Mutating a minibinder against a terminase small subunit

The binder covers a largely helical surface on the terminase small subunit from Betaproteobacteria, where aromatic and aliphatic side chains lie among charged ones. Every structure and outcome here comes from computer prediction, and none from a laboratory measurement.

Target sequence: MPRLSVDQWAAARTRWEADPALTFGALAGSLGVSHAAVGQRARKDGWQRTPDLRSIADRAQLKADVRERAKLSPHLSDESTKTATRELAEDIRADVIERHRADWAEHRTCFKIGDIAADFETGKSAKISAEMLAIRQKGERAAYGLDDGATSQAPAEPEWAVLIGQRVSVQA

Starting binder, 63 residues: MSEERALRIARQFVAYREEVRRSGSEDDEMAYYLHFLILNEILHDDFPEDEYNEFMAILTADQ

Structure prediction before any mutation:
């Protein structure tokens, strides 16, 4: 197994510490040394890298998920929480989605289409309330990372959809 | 806007409602309801009263 000079290891450290995407395995391959040799050297020399802001945000989400679970189940051990981290994240986000669906079902019950057809003022109240609910839910979905913002082009639309699109674009 | 336009819009929106009902999706029900709230305002504000009333009569006839 080739041995690297002190200068070669210093350059390797600089390269690794500067690039958050570079793994020990990829670095080892480029240097012609084993993965274990790089890991051993990194531990010996105390290699540290500053996480980028995206990585910090991802870890903050995980911390928030763990803290939320701890509040709901105060008797669970840290080992149990750690073991179920992915499933915990999925469960928390599923609960958010389920609450949002329930909120809309309740809104529809409070403001029935037949009541709106009989009284336009009920329809105005329903729309304002729906807009407030949508704003709240958008903020909550953003807090859980559920909003990815992808858009696609649609084929020709019915006239009611064109009217809605025109009204929404003017109001924006 | 003509009575024919309001009738056309109503038929298209009823077809949309029926597609949503067949899907059984709560997300689709929410989207339909939101579209209804917006469309109700548009038709009330921008269409003659008789056309708005005709739209609502058609939409509610199948409740």
């Amino acid at each position: 197994m080739p041995r690297l000079s002190v200068d070669q290891w210093a350059a390797a450290r600089t390269r690794w510490e500067a690039d958050p995407a570079l793994t020990f395995g990829a670095l080892a391959g480029s240097l012609g040394v084993s993965h274990a040799a790089v890991g051993q050297r990194a531990r010996k020399d105390g290699w540290q890298r500053t996480p980028d802001l995206r990585s910090i945000a991802d870890r903050a989400q995980l911390k928030a998920d763990v803290r939320e679970r701890a509040k709901l189940s105060p008797h669970l051990s840290d080992e149990s929480t750690k073991t179920a981290t992915r499933e915990l994240a999925e469960d928390i986000r599923a609960d958010v989605i389920e609450r949002h669906r329930a909120d809309w079902a309740e809104h529809r019950t409070c403001f029935k289409i037949g009541d709106i057809a009989a009284d336009f003022e009920t329809g105005k109240s329903a729309k304002i309330s729906a807009e407030m609910l949508a704003i709240r839910q958008k903020g909550e979905r953003a807090a859980y990372g559920l909003d990815d913002g992808a858009t696609s082009q649609a084929p020709a639309e019915p006239e009611w959809a064109v009217l809605i699109g025109q009204r929404v674009s003017v109001q924006a | 806007m003509s009575e024919e336009r309001a009738l056309r819009i109503a038929r298209q929106f009823v077809a949309y409602r029926e597609e949503v009902r067949r899907s059984g999706s709560e997300d689709d029900e929410m989207a339909y309801y939101l579209h209804f709230l917006i469309l109700n305002e548009i038709l009330h504000d921008d269409f003659p009263e008789d056309e708005y009333n005709e739209f609502m009569a058609i939409l509610t006839a199948d409740q």

Residues numbered above 100 belong to the target, and all others to the binder. Each mutant is made from the baseline, the best design so far, and its mutations are carried forward only if it does better.

1. Problem: Are Q12E and H35N predicted to give the target a stronger partner than the baseline? Solution: No, a roughly equivalent one. Glu12, in the first helix, keeps the contact with Pro158 and the hydrogen bond to the Glu159 backbone. Asn35, in the second, meets Trp160 and Ile164 as histidine did.

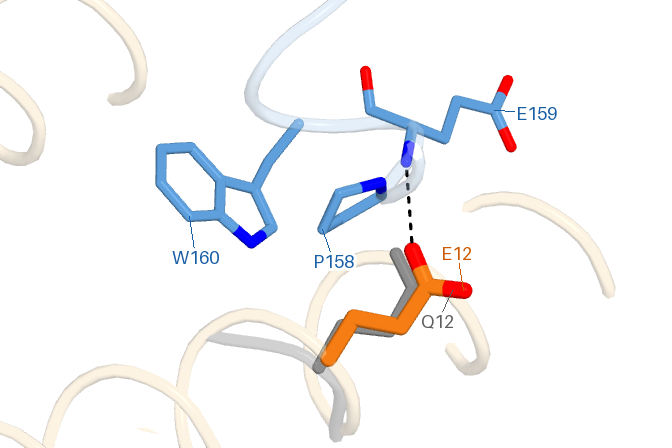
Q12E beside target Pro158, Glu159 and Trp160, with the old side chain gray, the new one orange and target residues blue. In every panel, a dashed line is a polar contact in that particular model; the description keeps to bonds found in a majority of the models.

2. Problem: Is the E26D, N40E mutant predicted to bind more tightly than the baseline? Solution: No, far less tightly, and it cannot be placed reliably. In the second helix, Glu26 forms a salt bridge with Arg108 and Asn40 rests against Phe120. A shorter reach to the arginine or a charge beside the ring could be responsible.

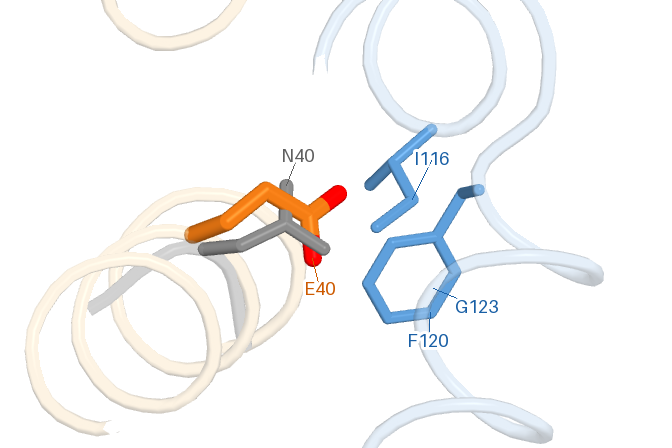
N40E overlaid on the earlier pose, near Ile116, Phe120 and Gly123.

3. Problem: Any predicted binding penalty from E26K and N40D? Solution: Yes, a large one, again with no trustworthy placement. Lysine would repel Arg108, and aspartate puts a charge by Phe120. An acid at position 40 is common to this mutant and the previous one, but neither isolates it.

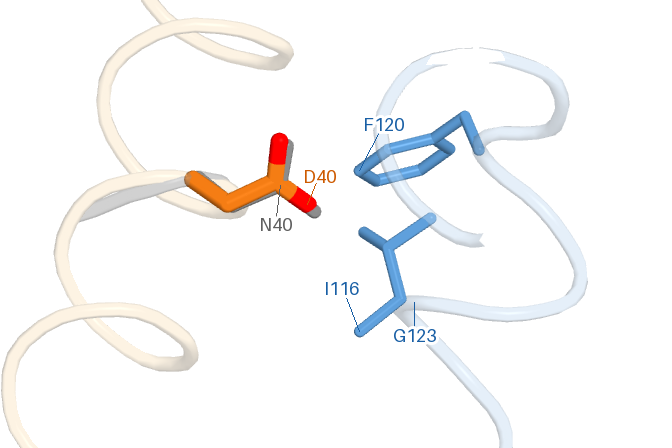
N40D overlaid on the earlier pose, near Ile116, Phe120 and Gly123.

4. Problem: Determine whether E41N with Q63D retains, exceeds or falls short of the baseline's predicted binding. Solution: It falls far short, and its position is uncertain. Glu41, in the second helix, pairs with Lys127 and Arg167, whereas terminal Gln63 has no lasting contact. Losing those salt bridges is the likelier cause.

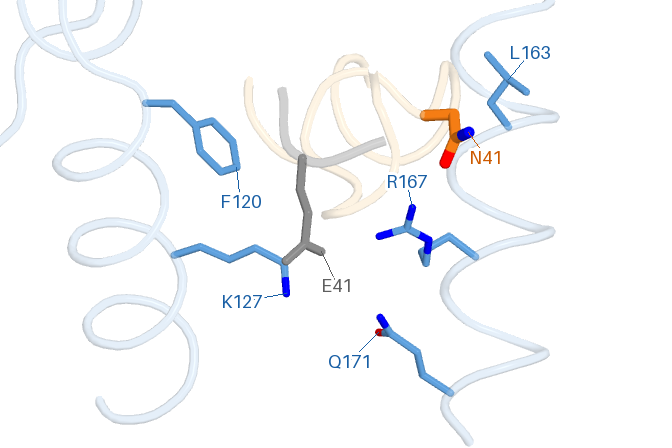
E41N overlaid on the earlier pose, near Phe120, Lys127 and Arg167.

5. Problem: Do E29D and H44D make a stronger partner in the model? Solution: No, a much weaker one, with no dependable arrangement on the target. In the second helix, Glu29 only grazes Arg108, while His44 lies against Phe120. Aspartate may be a poor substitute beside that nonpolar ring, though either mutation could contribute.

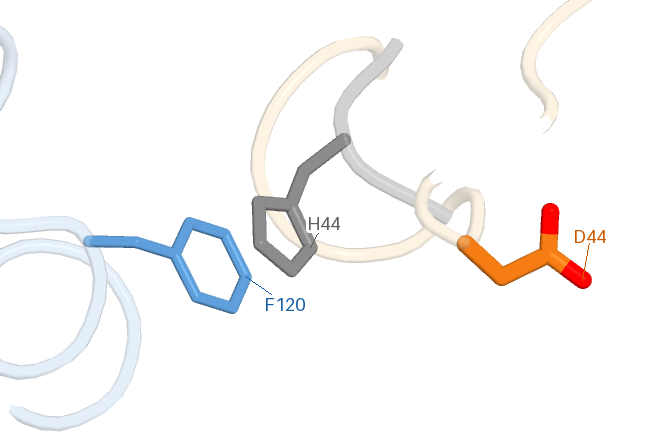
H44D overlaid on the earlier pose, near Phe120.

6. Problem: Is the Y33F mutant expected to bind more tightly? Solution: No, far less tightly, and the model finds no convincing fit. Tyr33, in the second helix, lies against His107 and Arg108 and hydrogen-bonds to His107 and the Phe111 backbone. Phenylalanine lacks only the hydroxyl, suggesting that this group helps anchor the helix.

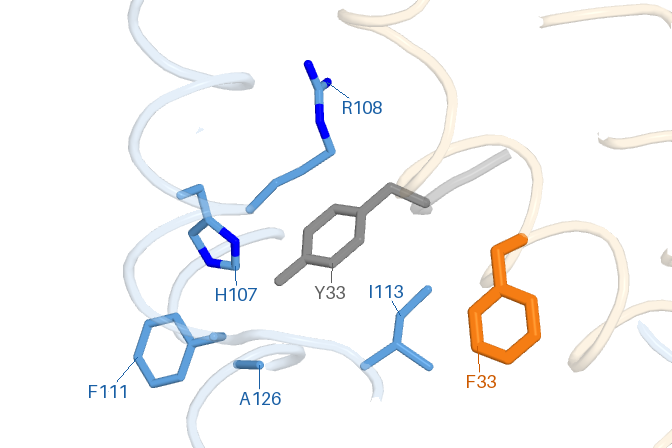
Y33F overlaid on the earlier pose, near His107, Arg108 and Phe111.

7. Problem: Any modelled binding penalty from F13V and E41Y? Solution: Yes, a clear one. Val13, in the first helix, still touches Trp160, though with a smaller side chain. Tyr41 lies against Phe120, Lys124 and Lys127 but cannot form glutamate's salt bridges to Lys127 and Arg167. The added ring apparently does not make up for these changes.

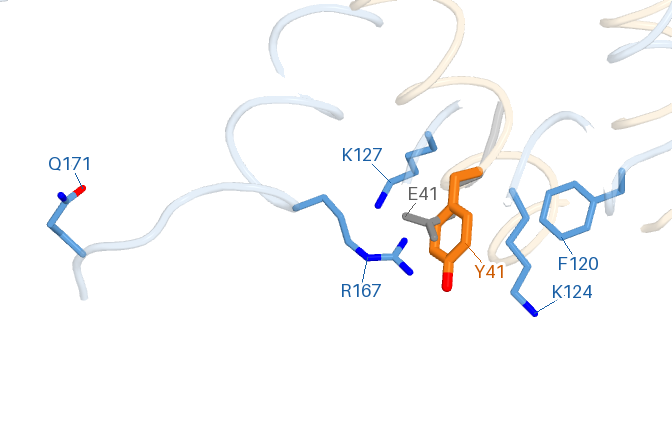
E41Y among Phe120, Lys124, Lys127 and Arg167.

8. Problem: Does Q63R retain, exceed or fall short of the baseline's computed binding? Solution: It roughly retains it. Neither glutamine nor arginine holds a persistent contact from the binder's tail, so the added charge seems to matter little.

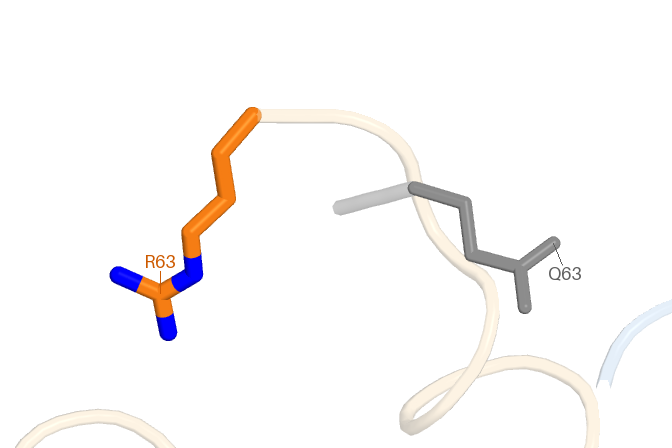
Q63R with the old binder overlaid on the new pose and no target residue near enough to draw.

9. Problem: Would E41D and I42F give the target a stronger predicted partner? Solution: No, a weaker one. The shorter Asp41 keeps the salt bridge to Lys127 but not to Arg167. Next door, Phe42 meets Leu163 and Arg167 but loses isoleucine's contact with Ile164. The Arg5–Glu159 and Asp27–Arg101 salt bridges also disappear, hinting at a wider shift.

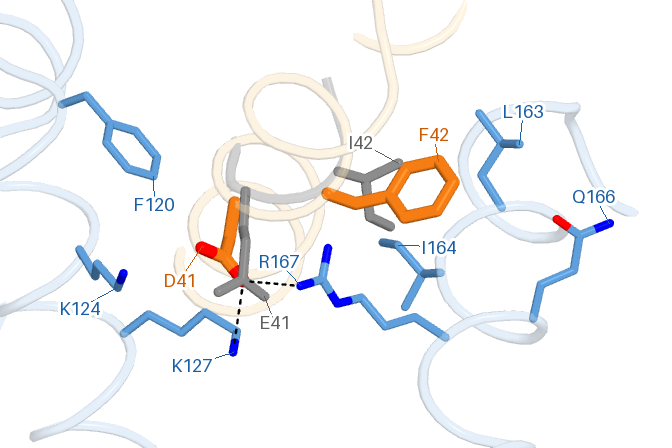
E41D and I42F near Lys127, Leu163, Ile164 and Arg167.

10. Problem: Does the F36H mutant bind more tightly in the prediction? Solution: No, far less tightly. Phe36, in the second helix, spans Ile113 and Ile116, while histidine reaches only Ile113. Asn40 also loses Phe120. A smaller, more polar ring probably covers this hydrophobic patch poorly.

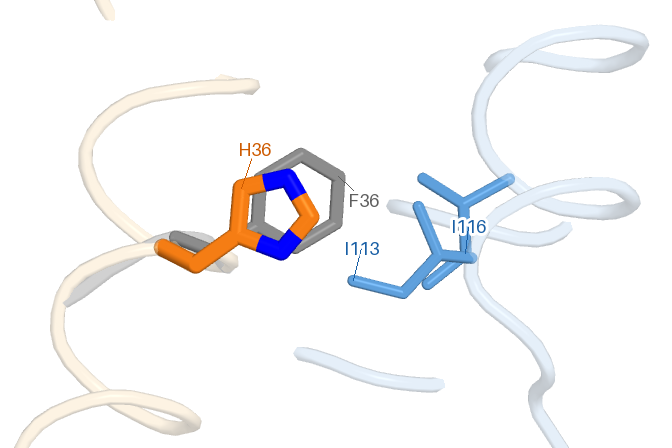
F36H beside Ile113 and Ile116.

11. Problem: Any expected binding penalty from Q12E and F47V? Solution: None; they bring a clear bonus, and both enter the baseline. Glu12 keeps its hydrogen bond to the Glu159 backbone despite the nearby like charge. In a loop, Val47 gives up phenylalanine's glancing contact with Leu163. Elsewhere Tyr33 gains Ile113, and Asp46 loses its salt bridge to Arg167. These contacts do not readily explain the gain, and neither mutation is tested alone.

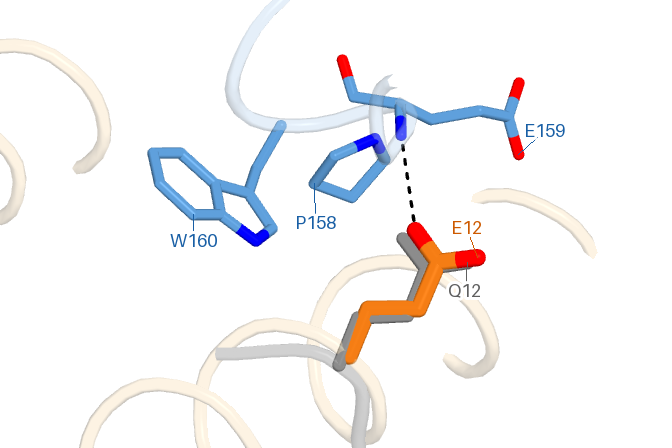
Q12E beside Pro158, Glu159 and Trp160.

12. Problem: Determine whether F36I retains, exceeds or falls short of the baseline's modelled binding. Solution: It falls far short. Isoleucine, like histidine, touches Ile113 but loses Ile116, and new contacts from Leu59 and Thr60 to Ile113 do not compensate. Hydrophobicity alone seems insufficient without phenylalanine's size and shape.

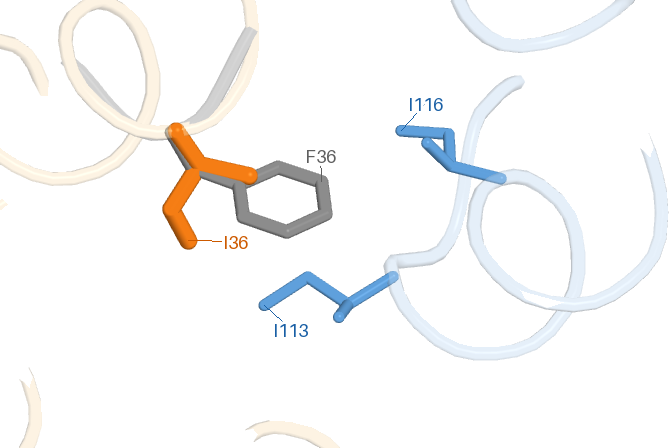
F36I beside Ile113 and Ile116.

13. Problem: Is M30D predicted to give the target a stronger partner? Solution: Yes, a clearly stronger one, which becomes the baseline. Met30, in the second helix, leans on Trp104. Aspartate keeps that contact and takes over the Arg108 salt bridge from Glu26, which now touches Arg101. Tyr33 gains Trp104 and Leu34 gains Ala130. Position 30 may be the better place from which to engage Arg108.

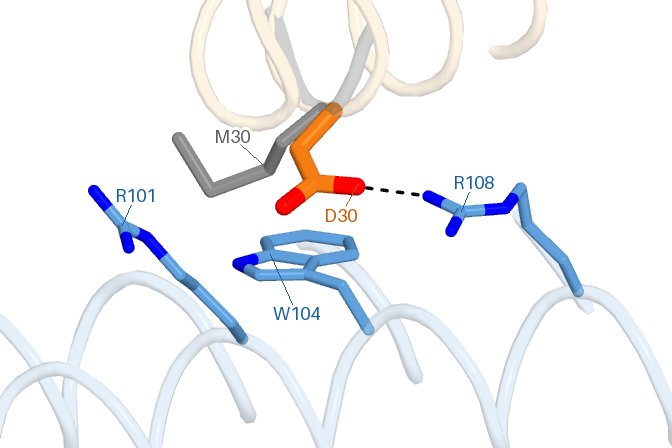
M30D among Arg101, Trp104 and Arg108.

14. Problem: Is the H35N, N53K mutant expected to bind more tightly? Solution: Yes, clearly more tightly, and both mutations join the baseline. Asn35 keeps histidine's contacts with Trp160 and Ile164, while Leu39 loses Trp160. Position 53, in the third helix, has no stable target contact before or after. The contacts leave the gain unexplained, and H35N brought none when paired with Q12E.

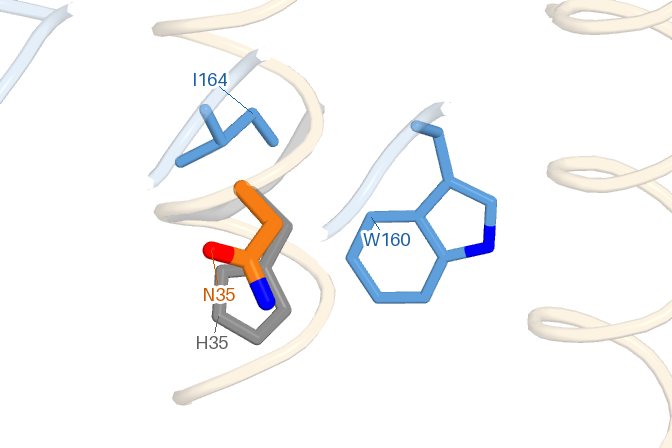
H35N beside Trp160 and Ile164.

15. Problem: Any computed binding penalty from Y33F and F36M? Solution: Yes, a clear one. Phe33 stays against His107 and Arg108 and reaches Ile116, but loses Trp104 and tyrosine's hydrogen bonds. Met36 merely brushes Ile113 and loses Ile116. Both losses echo earlier mutants, although the contacts do not show why this penalty is milder than that of Y33F alone in the starting design.

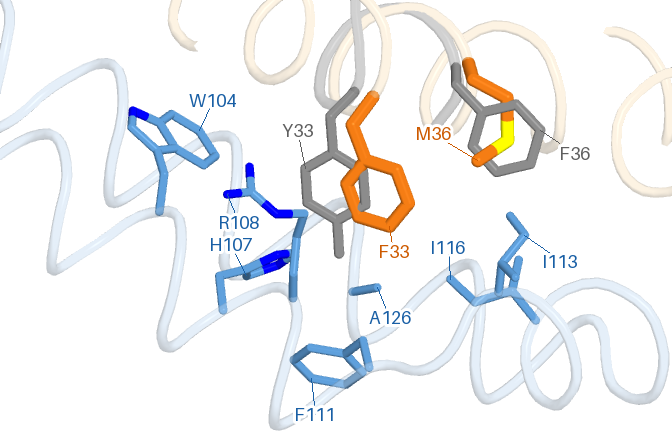
Y33F and F36M near His107, Phe111, Ile113 and Ile116.

16. Problem: Does E12R with Y33L retain, exceed or fall short of the baseline's predicted binding? Solution: It falls far short, with no reliable binding geometry. Arg12 would remove the like-charge pairing with Glu159, but Leu33 lacks both the ring and the hydroxyl of tyrosine. The earlier Y33F result makes position 33 the likelier cause.

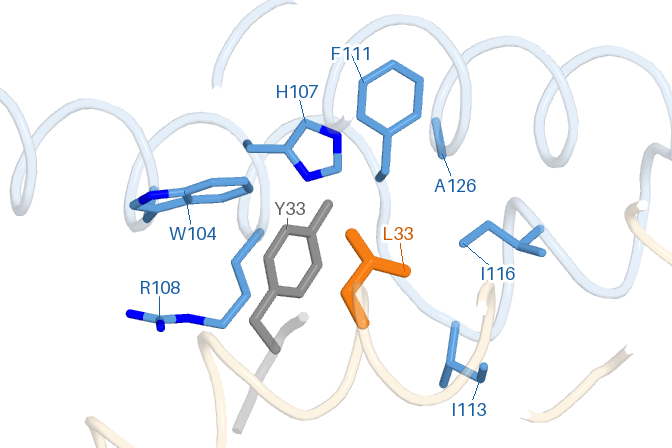
Y33L near Trp104, His107, Arg108 and Phe111.

17. Problem: Does L34S make a stronger partner in the model? Solution: No, a much weaker one. Leu34, in the second helix, sits against Ala130, whereas serine only skims Trp104. Ile38 also loses Lys127, and Glu41 loses Phe120. The small polar side chain probably leaves a gap that unsettles the helix.

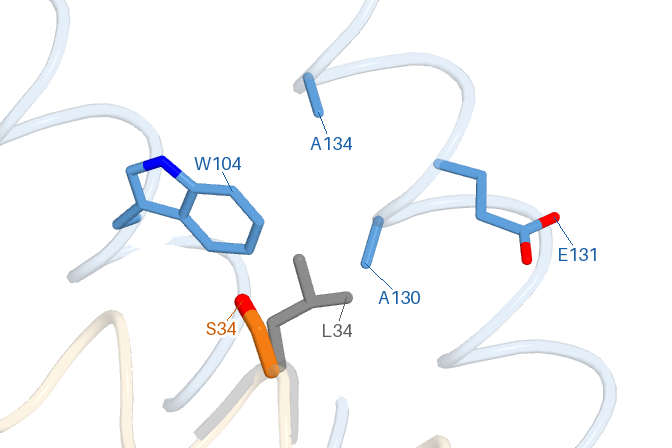
L34S near Trp104, Ala130, Glu131 and Ala134.

18. Problem: Is the L37W, D45Q mutant predicted to bind more tightly? Solution: No, less tightly. In the second helix, Trp37 keeps leucine's contacts with Ala126 and Lys127 and extends to Phe111, Lys112, Ile113, Ile116 and Gly123. Gln45 replaces a salt bridge to Arg167 with a hydrogen bond. Glu41 also loses its bridge to Arg167, and Asn40 loses Phe120. Crowding, lost charge pairing or both may outweigh the broader contact.

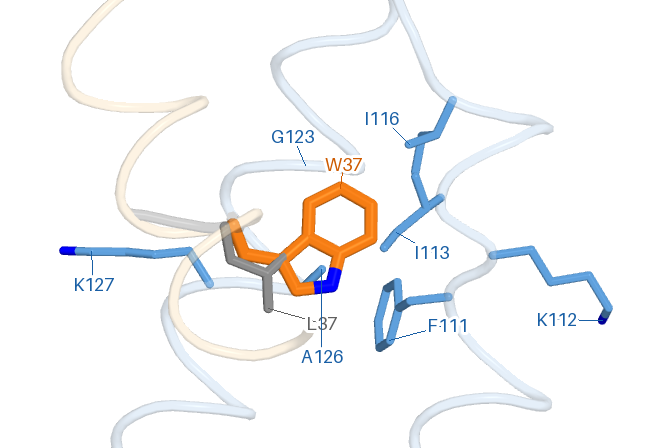
L37W among Phe111, Ile113, Ile116, Ala126 and Lys127.

19. Problem: Any predicted binding penalty from I9L and L39D? Solution: Yes, a large one, and the complex cannot be modelled with confidence. Ile9, in the first helix, lies against Glu159 and Trp160, while Leu39, in the second, lightly touches Ile164. A charge in these nonpolar surroundings looks more disruptive than exchanging isoleucine for leucine, but the two are not separated.

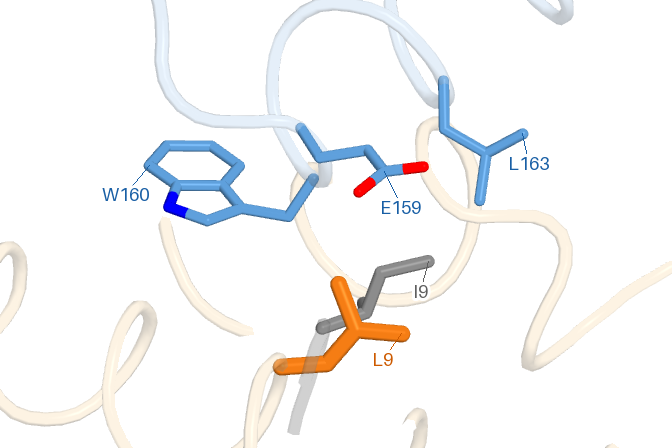
I9L overlaid on the earlier pose, near Glu159, Trp160 and Leu163.

The best design is mutant 14, which carries Q12E, M30D, H35N, F47V and N53K. It is predicted to bind far better than the start, with a confidently modelled interface.

Final sequence: MSEERALRIAREFVAYREEVRRSGSEDDEDAYYLNFLILNEILHDDVPEDEYKEFMAILTADQ

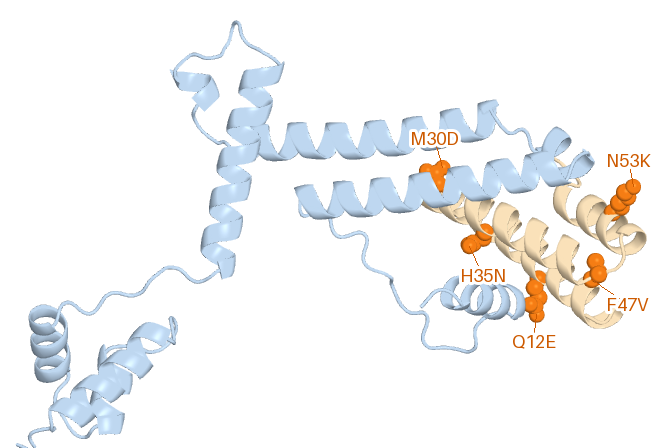
The final complex, with the target pale blue, the binder pale orange and side chains that differ from the start as orange spheres.

The predictions favor a binder whose second helix carries most of the interface. Single mutations give the firmest guidance: aspartate at 30 for Arg108, tyrosine at 33 for hydrogen bonds to His107 and the Phe111 backbone, leucine at 34 against Ala130, and phenylalanine at 36 across Ile113 and Ile116. Paired mutations suggest, less firmly, keeping glutamate at 41 to reach Lys127 and Arg167, aspartate at 45 for Arg167, and aliphatic side chains at 37 and 42. The first helix covers Trp160 with Ile9, Phe13 and Tyr16, and pairs Arg5 and Arg8 with Glu159.

The predictions disfavor removing the hydroxyl at 33, putting a small polar residue at 34, or replacing the phenyl ring at 36. Acids at 39, 40 and 44, near Ile164 and Phe120, are also suspect, although each is tested only alongside another mutation.